The binder covered a mostly helical surface of human Alsin (ALS2), where leucines and aromatic rings lay among serines and positively charged side chains. It was an antibody Fv, made of the variable domains of a heavy chain (HC) and a light chain (LC). All structures and binding outcomes described here came from a structure prediction model, not from experiments.

Target sequence: GYIASLHELATTERRFYSKLSDIKSQILRPLLSLENLGTTTTVQLLQEVASRFSKLCYLIGQHGASLSSFLHGVKEARSLVILKHSSLFLDSYTEYCTSITNFLVMGGFQLLAKPAIDFLNKNQELLQDLSEVNDENTQLMEILNTLFFLPIRRLHNYAKVLLKLATCFEVASPEYQKLQDSSSCYECLALHLGRK

Starting binder: VH: EVQLVESGAEVKKPGSSVKVSCKASGGTFSDYAISWVRQAPGQGPEWMGGIIPIFDTAKYAPKFQGRVTITADDFAGTVYMELSSLRSEDTAMYYCARESYWGDYFDYWGKGTTVTVSS VL: QSVLTQPPSVSAAPGQKVTISCSGSSSNIGDNYVSWYQQLPGTAPKLLIYDNNKRPSGIPDRFSGSKSGTSATLGITGLQTGDEANYYCGTWDSSLSAGYVFGGGTKLTVL

This is the structural model for those sequences.
């Protein structure tokens, strides 16, 4: 029911935040601290990826932390940030996906300088664990691609949870319509970004 | 360009409270952590706490816990700081500042507003 | 709360080099990234260095930063009279009374 769906949202959001936080702290920040990272263009594109990733990580972490008020009945579902400020979340995912797509189209991680590639190779087990790639023969570049496209999967989960929450309200209610409309927006964006 | 604007200067008596506002122009505001930082004359800055308006969850430095309340109107993009039980030591310049998503530093600062506590 | 220690003042002639130190502990400088802020007379602080040694757009490369152990250093070369300001280090403190902490500041005089 309603409480179970909110628990699902809260639990999965905290797990997702933990993963993004580890990617930022253990991969992105150390990588961008290297003196020789690559050409000016490659560095600028990677910095844009990191900026947009950090925004998502921050928003997701704060969203997860905020959900206790809803679980304790202090706030109503219409005040959920993924509903009330859905355009902010959708825009943030779009900006991130655009940044990683632009980086990868221009050659991506393969164009980084040797110290950066060495750093990534040294951390290949961590990258594989974070990406949840099971095939031990998977190439580093495929692991990186899988890892940095994980946020698109989360959009599908938002759509599913919002639809479950909608079923807890009468079909004629404003709550039902808003939840269903938002679920459709998240699903539509997930499908659009998935084709890139 | 993001610009942060604090409310006007205040003169207060000991034991009273002050409430200062911060509003942004020229950019997104409500999804960033907005902090309050004060600076007494001749001293370094001191972080008081902060809030992200859309999440309405404030965090406070331990020194100010119990005396400071930080709130937000996420629709208006306005953040408020209220400091109670004022003492002469609270005389300072009060800044709002925006925290970077990348790290734990402040990339934009308001011009500040003076709070003077005197009998 | 943990105190970041800076010398109260430093001075040098135009064109020379100066360094400003910031000393802390394992829970702040040791475990966290250091930032530096410049405060010109009568103005708000402005971000000068982040992530120990990175410059925001618009900050000239004569400003540099470094970190070693529980200490951080701001370096300024080619000093100009416009560099006269107060300089503050800042970082997150991970201790039980956690929060963002700043140094007490260093006044730079260009003679």
């Amino acid at each position: 029911g309603y409480i179970a769906s909110l628990h699902e949202l809260a639990t999965t959001e905290r797990r997702f935040y933990s993963k993004l936080s580890d990617i930022k702290s253990q991969i992105l920040r150390p990588l961008l601290s290297l003196e020789n990272l690559g050409t000016t263009t490659t560095v600028q594109l990677l910095q844009e990826v990191a900026s947009r990733f950090s925004k998502l990580c921050y928003l997701i972490g704060q969203h997860g932390a905020s959900l206790s008020s809803f679980l304790h009945g202090v706030k109503e579902a219409r005040s959920l940030v993924i509903l009330k400020h859905s355009s902010l979340f959708l825009d943030s995912y779009t900006e991130y996906c655009t940044s990683i797509t632009n980086f990868l189209v221009m050659g991506g991680f393969q164009l980084l300088a040797k110290p950066a590639i060495d750093f990534l190779n040294k951390n290949q087990e961590l990258l594989q664990d974070l990406s949840e790639v099971n095939d031990e023969n998977t190439q580093l570049m495929e692991i990186l691609n899988t890892l940095f496209f994980l946020p698109i999967r989360r959009l599908h989960n938002y759509a599913k949870v919002l639809l479950k929450l909608a079923t807890c309200f009468e079909v004629a209610s404003p709550e039902y319509q808003k939840l269903q409309d938002s679920s459709s927006c998240y699903e539509c964006l997930a499908l659009h970004l998935g084709r890139k | 360009e993001v610009q942060l604007v604090e409310s006007g200067a205040e003169v207060k008596k000991p034991g009273s409270s002050v409430k200062v506002s911060c509003k942004a122009s020229g950019g997104t505001f409500s999804d960033y952590a907005i902090s309050w930082v004060r600076q007494a004359p001749g001293q370094g800055p001191e972080w008081m706490g902060g809030i992200i308006p859309i999440f309405d969850t404030a965090k406070y430095a331990p020194k100010f816990q119990g005396r400071v309340t930080i709130t937000a109107d996420d629709f208006a993009g306005t953040v408020y700081m209220e400091l109670s039980s004022l003492r002469s030591e609270d005389t300072a310049m009060y800044y709002c500042a925006r925290e970077s998503y990348w790290g734990d530093y402040f990339d934009y600062w308001g011009k500040g507003t003076t709070v003077t506590v005197s009998s | 709360q943990s105190v970041l220690t800076q010398p109260p003042s430093v001075s040098a002639a135009p064109g020379q080099k100066v360094t400003i130190s910031c000393s802390g502990s394992s829970s702040n400088i040791g475990d966290n990234y250091v930032s530096w802020y410049q405060q010109l007379p009568g103005t708000a602080p402005k971000l000068l260095i982040y992530d120990n040694n990175k410059r925001p757009s618009g900050i000239p490369d004569r400003f540099s930063g470094s970190k070693s152990g529980t200490s951080a250093t701001l370096g300024i070369t080619g000093l100009q009279t416009g560099d006269e300001a107060n300089y503050y280090c800042g970082t997150w403190d991970s201790s039980l009374s956690a929060g963002y902490v700043f140094g007490g500041g260093t006044k730079l005089t260009v003679l």

Residues are numbered sequentially along each chain, not by an antibody scheme, and those without an HC or LC label belong to the target.

At the start, the third HC binding loop set HC W102 against target L28, R29, L32 and A50, and HC Y101 against S54, K55 and Y58. In the second loop, HC I52, HC I54 and HC F55 covered a patch that included Y58, Q62, V81 and H85. Salt bridges joined HC D31 to K55, HC D74 to K84, and LC D51 to R29. This binder was the first template, meaning the best design so far, from which each new design was made and against which it was judged.

Design 1 combined HC S30->R, HC K59->Y and LC K54->R, and it underperformed badly in silico. Neither HC position had been in steady contact with the target, while LC K54 had rested against S33. The new binder could not be placed reliably, so there were no contacts to show which swap was responsible.

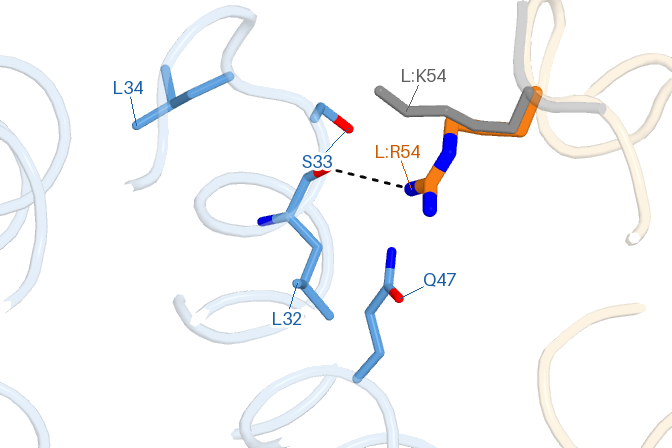
LC K54->R is shown near target L32, S33 and Q47, with the old side chain gray, the new one orange and target residues blue. These views use one predicted model apiece and draw its polar contacts as dashes; a bond that most other predictions lack is treated as absent in the text.

Design 2 made LC K54->R alone and was predicted to strengthen binding. This side chain, in the second LC loop, moved its contact from S33 to L32. Arginine keeps lysine's charge but ends in a broad, flat group, which may have lain better against the leucine. Elsewhere, HC Y101 traded packing against target S54 for a backbone hydrogen bond, and HC W102 picked up that packing. This design became the template.

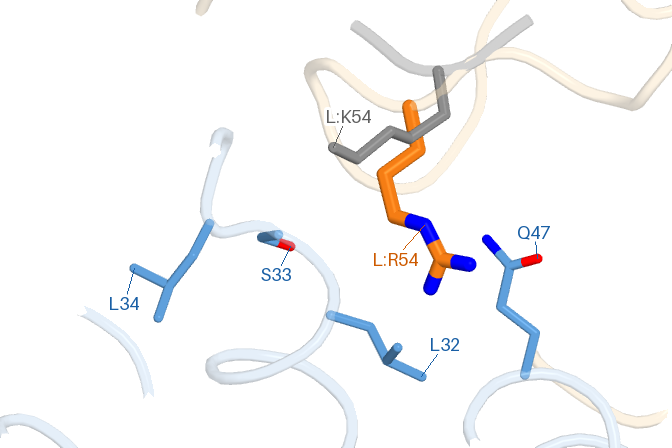
LC K54->R is shown beside target L32, S33, L34 and Q47.

With LC R54->K and LC S94->D in design 3, the modelled interface deteriorated. The restored lysine returned from L32 to S33, and HC Y101 lost its hydrogen bond to S54. LC position 94, in the third loop, made no lasting contact as either residue, so losing the arginine was the likelier cause.

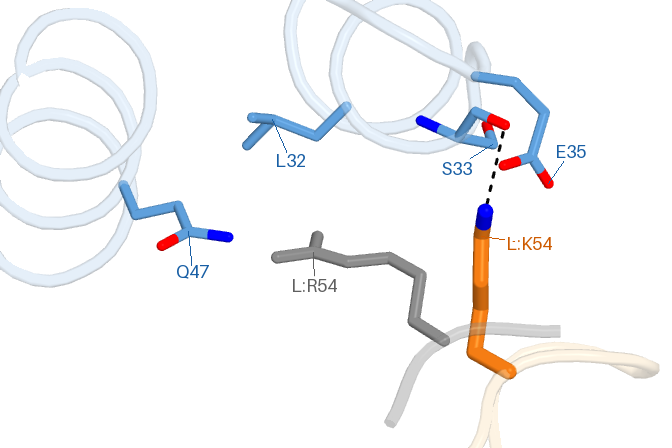
LC R54->K is shown with target L32, S33, E35 and Q47.

Design 4 paired HC G50->R with LC R54->K and probably underperformed the template in silico. HC R50 only grazed Y58 and Q62, where the glycine had made no steady contact. The LC lysine gave up L32 and merely brushed S33, so the added bulk seemed to offer little in exchange.

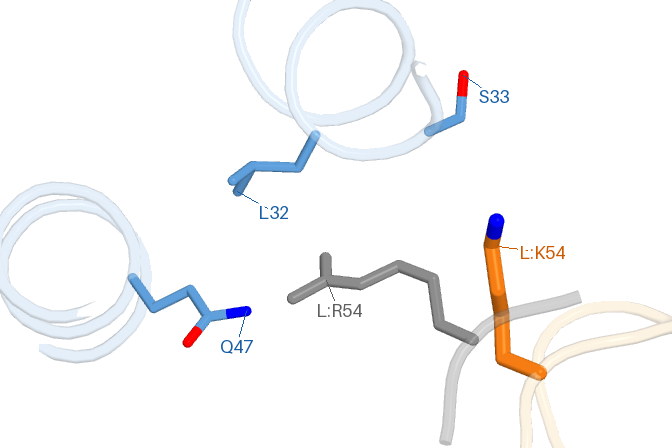
LC R54->K appears alongside target L32, S33 and Q47.

Design 5, carrying HC K59->N and LC R54->K, was predicted to weaken binding. HC position 59 stayed out of the interface, and LC K54 hydrogen-bonded to the backbone of L32 instead of packing against the residue. Each return to lysine had come with another swap, but together they supported the preference for arginine isolated in design 2, which remained the template.

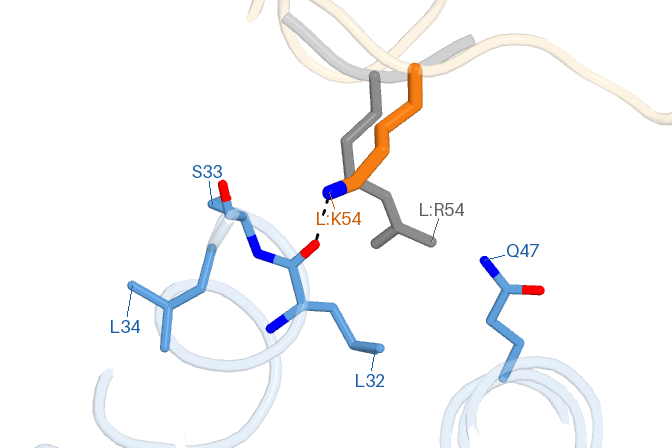
LC R54->K is drawn with target L32, S33, L34 and Q47.

Design 6 introduced LC S35->N and LC N53->K, and the modelled interface improved. LC N53 had only skimmed S33, whereas the longer lysine settled against it, next to where LC R54 met L32. LC position 35, in the first loop, had no stable contact before or after. The lysine's reach was thus the more plausible explanation, though it was not tested alone. Both swaps entered the template.

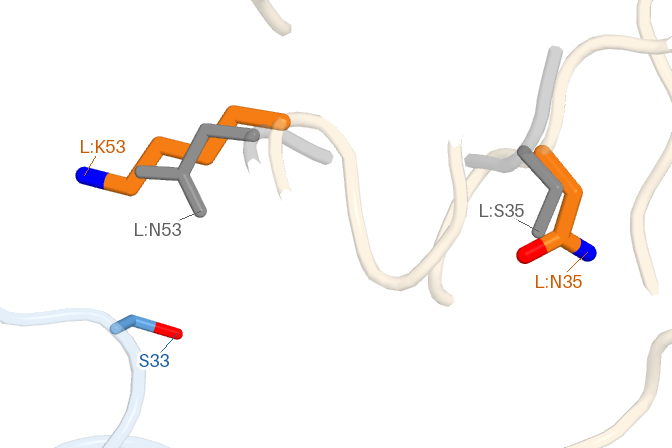
LC N53->K and LC S35->N are shown with target S33.

In design 7, LC N35->S, LC K53->N and LC R54->W were predicted to impair binding severely. The first two swaps undid design 6 and removed the contact with S33. The tryptophan made only glancing contact with L32 and L34, and the HC Y101 hydrogen bond to S54 disappeared. A rigid, uncharged ring apparently could not stand in for the flexible arginine, although the reversions may have shared the blame.

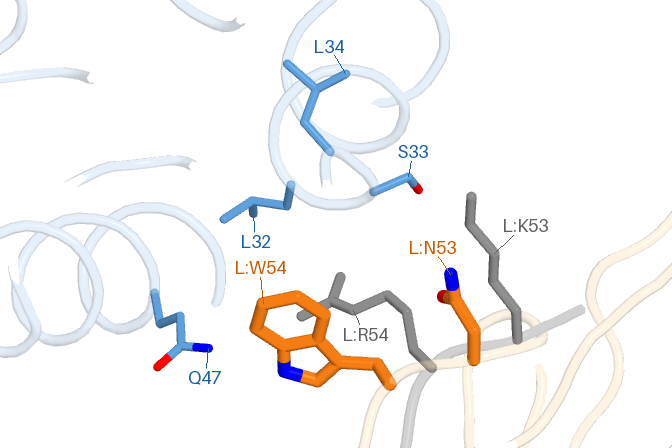
LC R54->W and LC K53->N are shown near target L32, S33 and L34.

Design 8 brought together HC S30->R, HC T57->S and LC N35->S, and it performed on a par with the template in silico. Unlike the short serine, HC R30 reached from the first loop to hydrogen-bond with H85 and lie against L88. The other two positions stayed off the target. The new contacts brought no net gain, and the swaps were not kept.

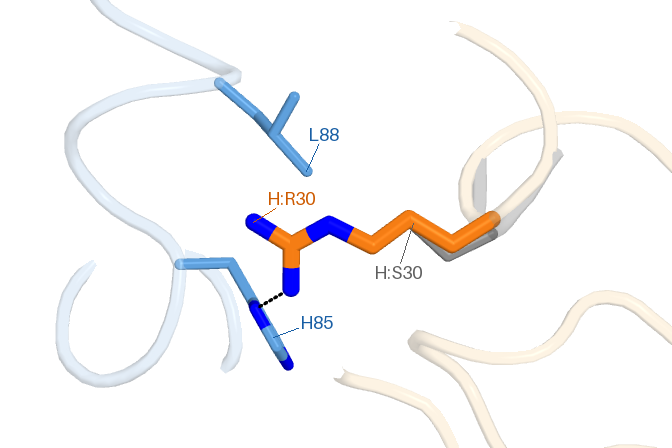
HC S30->R is shown with target H85 and L88.

HC T57->S by itself, in design 9, left predicted binding essentially unchanged. The swap removed a methyl group from a second-loop residue that had no steady target contact in either form. HC D74 lost its hydrogen bond to H85 at no evident cost, and design 6 remained the template.

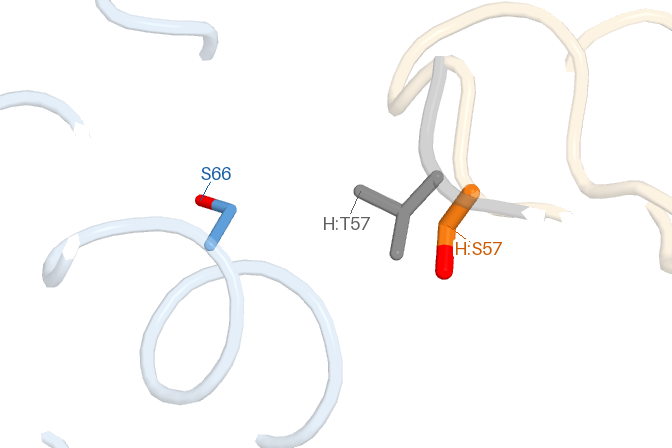
HC T57->S is drawn near target S66.

Design 10 made HC Y32->W, HC D56->G and HC R98->K, and it underperformed in silico. The larger ring of HC W32 just reached Y58, the glycine gave up the aspartate's faint contact with K75, and HC position 98 stayed clear of the target. HC F55 gained contact with S66, while HC D74 again lost its bond to H85. These small shifts did not clearly explain the decline.

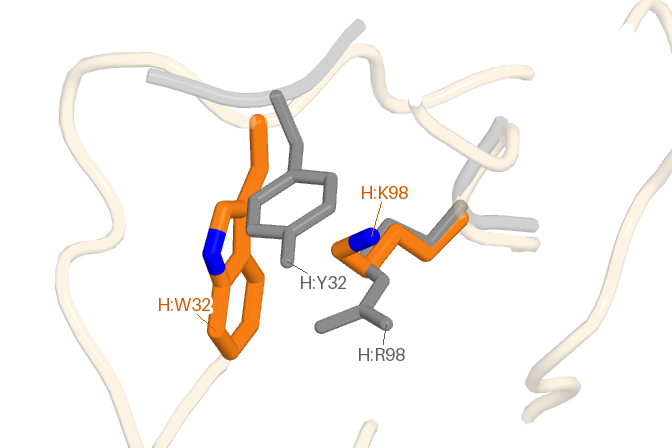
HC Y32->W and HC R98->K are shown, with no target residue close enough to draw.

After HC G103->V in design 11, the modelled interface deteriorated sharply. Valine pressed against R29, which the glycine had hardly touched, and new contacts formed elsewhere with Y58 and F89. However, neighbouring HC W102 lost its packing against K24, HC Y101 its hydrogen bond to S54, and HC D31 its contact with L88. Glycine allows backbone shapes that branched valine disfavors, so the swap may have distorted the loop carrying the two aromatic residues.

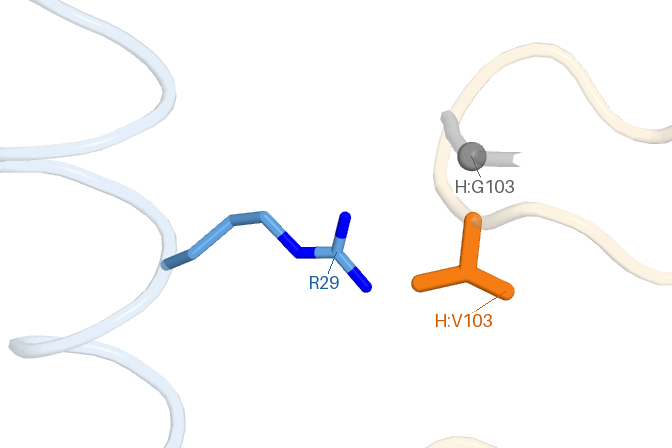
HC G103->V is shown beside target R29.

Design 12 combined HC S30->R, HC D56->G, LC N32->K and LC N35->S, and it outperformed the template in silico. HC R30 again engaged H85 and L88, while HC D74 gained packing against H85 and HC Y101 against S54. HC G56 lost the aspartate's fleeting contact with K75, and neither LC position held the target. Because the same arginine contacts had accompanied no gain in design 8, HC G56 or LC K32 may have helped indirectly, but no swap could be singled out. All four were carried forward.

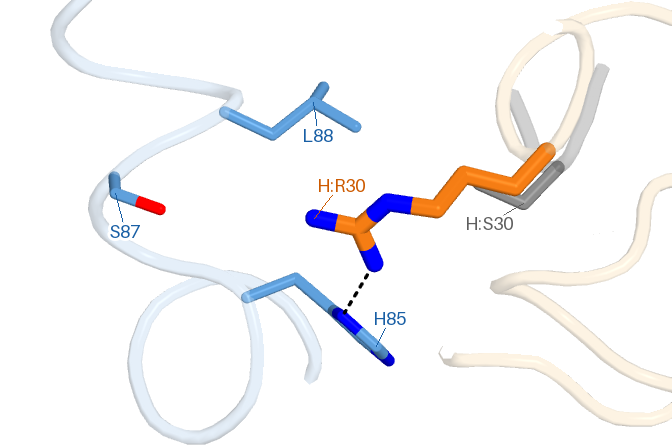
HC S30->R appears with target H85, S87 and L88.

Design 13 applied HC Y32->W and HC R98->K to this new template, and predicted binding held about level. Both swaps preserved side-chain character, aromatic and basic respectively, and neither position made steady contact. HC gains at Y58, L59 and F89 may have offset losses at L88 and S33. The template stayed as it was.

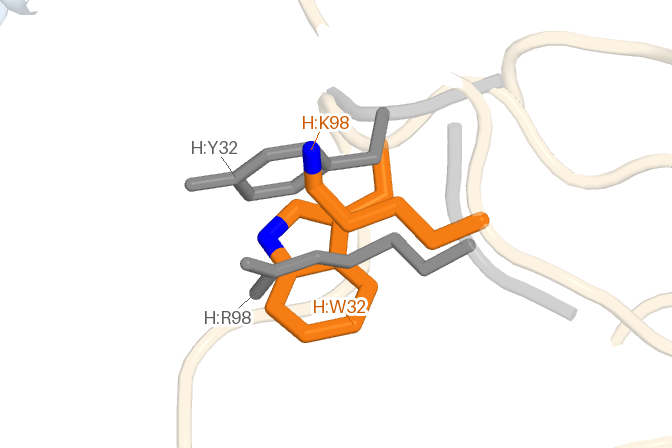
HC Y32->W and HC R98->K are drawn without target residues, as none lay near enough.

Design 14, with HC D31->L, LC K32->N and LC K53->N, was predicted to weaken binding greatly. The leucine lay against K55, L59 and L88 but could not reproduce the aspartate's salt bridge to K55. LC N53 lost both the packing and the backbone hydrogen bond that the lysine had made with S33, while LC position 32 remained out of contact. The loss at K55, at S33 or at both could have driven the result.

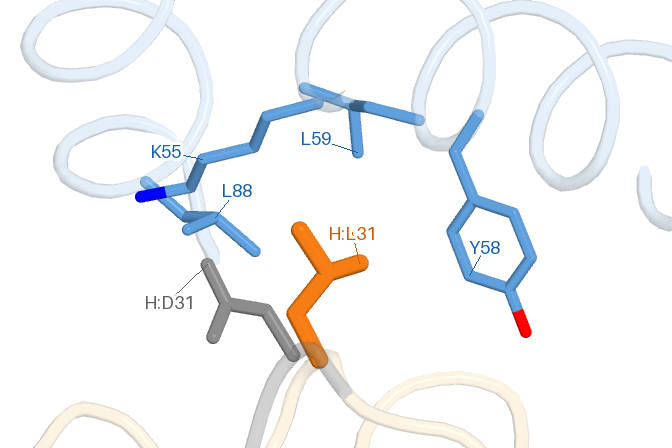
HC D31->L is shown among target K55, Y58, L59 and L88.

Design 15 made the single swap HC I52->L, which was predicted to impair binding. Both isomers sat against Y58 and Q62, but contacts shifted elsewhere: HC F55 gained L59 and F89, while HC R30 came off L88 and LC K53 off S33. Moving the side chain's branch point may have altered how the whole binder was seated.

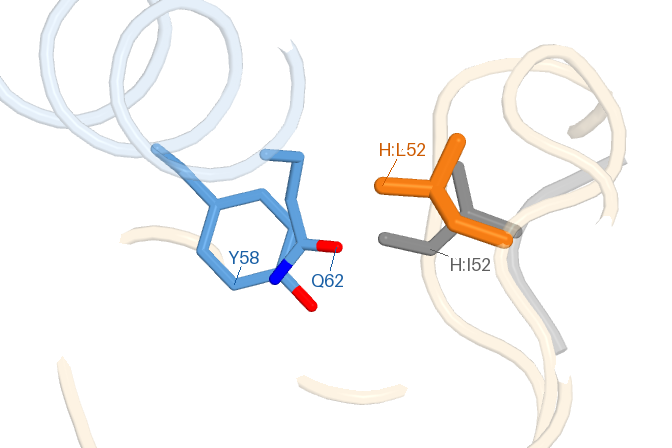
HC I52->L is shown with target Y58 and Q62.

Design 12 was the best overall, far outperforming the starting binder in silico, and its interface was modelled with confidence. It differed from the start by HC S30->R, HC D56->G, LC N32->K, LC N53->K and LC K54->R.

Final binder: VH: EVQLVESGAEVKKPGSSVKVSCKASGGTFRDYAISWVRQAPGQGPEWMGGIIPIFGTAKYAPKFQGRVTITADDFAGTVYMELSSLRSEDTAMYYCARESYWGDYFDYWGKGTTVTVSS VL: QSVLTQPPSVSAAPGQKVTISCSGSSSNIGDKYVSWYQQLPGTAPKLLIYDNKRRPSGIPDRFSGSKSGTSATLGITGLQTGDEANYYCGTWDSSLSAGYVFGGGTKLTVL

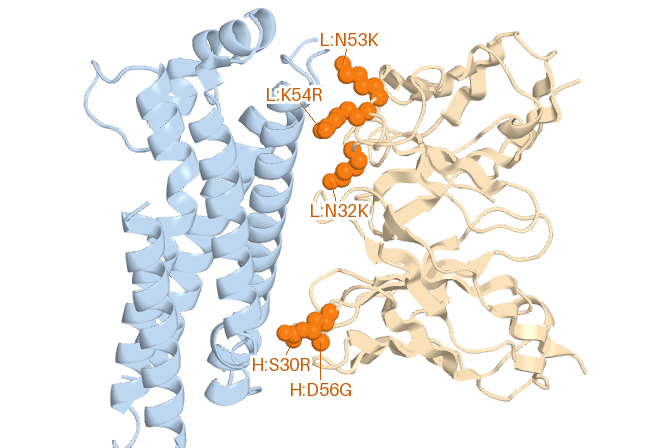
The whole final complex is shown with the target pale blue, the binder pale orange and the side chains that differ from the start as orange spheres.

For this target, the predictions favored an aromatic and hydrophobic core with charged residues around it. HC W102 covered the patch around L28, R29 and L32, HC Y101 lay on K55 and Y58, and HC I54 and HC F55 spanned Q62, V81, H85 and L88, although none of these was swapped. Single swaps favored isoleucine over leucine at HC 52 and glycine over valine at HC 103. Aspartates at HC 31, HC 74 and LC 51 matched target K55, K84 and R29. Long, basic side chains suited the edges: arginine at LC 54 against L32, probably lysine at LC 53 against S33, and, less certainly, arginine at HC 30 against H85 and L88. The predictions argued against crowding the third HC loop and, from combined swaps, against leucine at HC 31, asparagine at LC 53 and tryptophan at LC 54.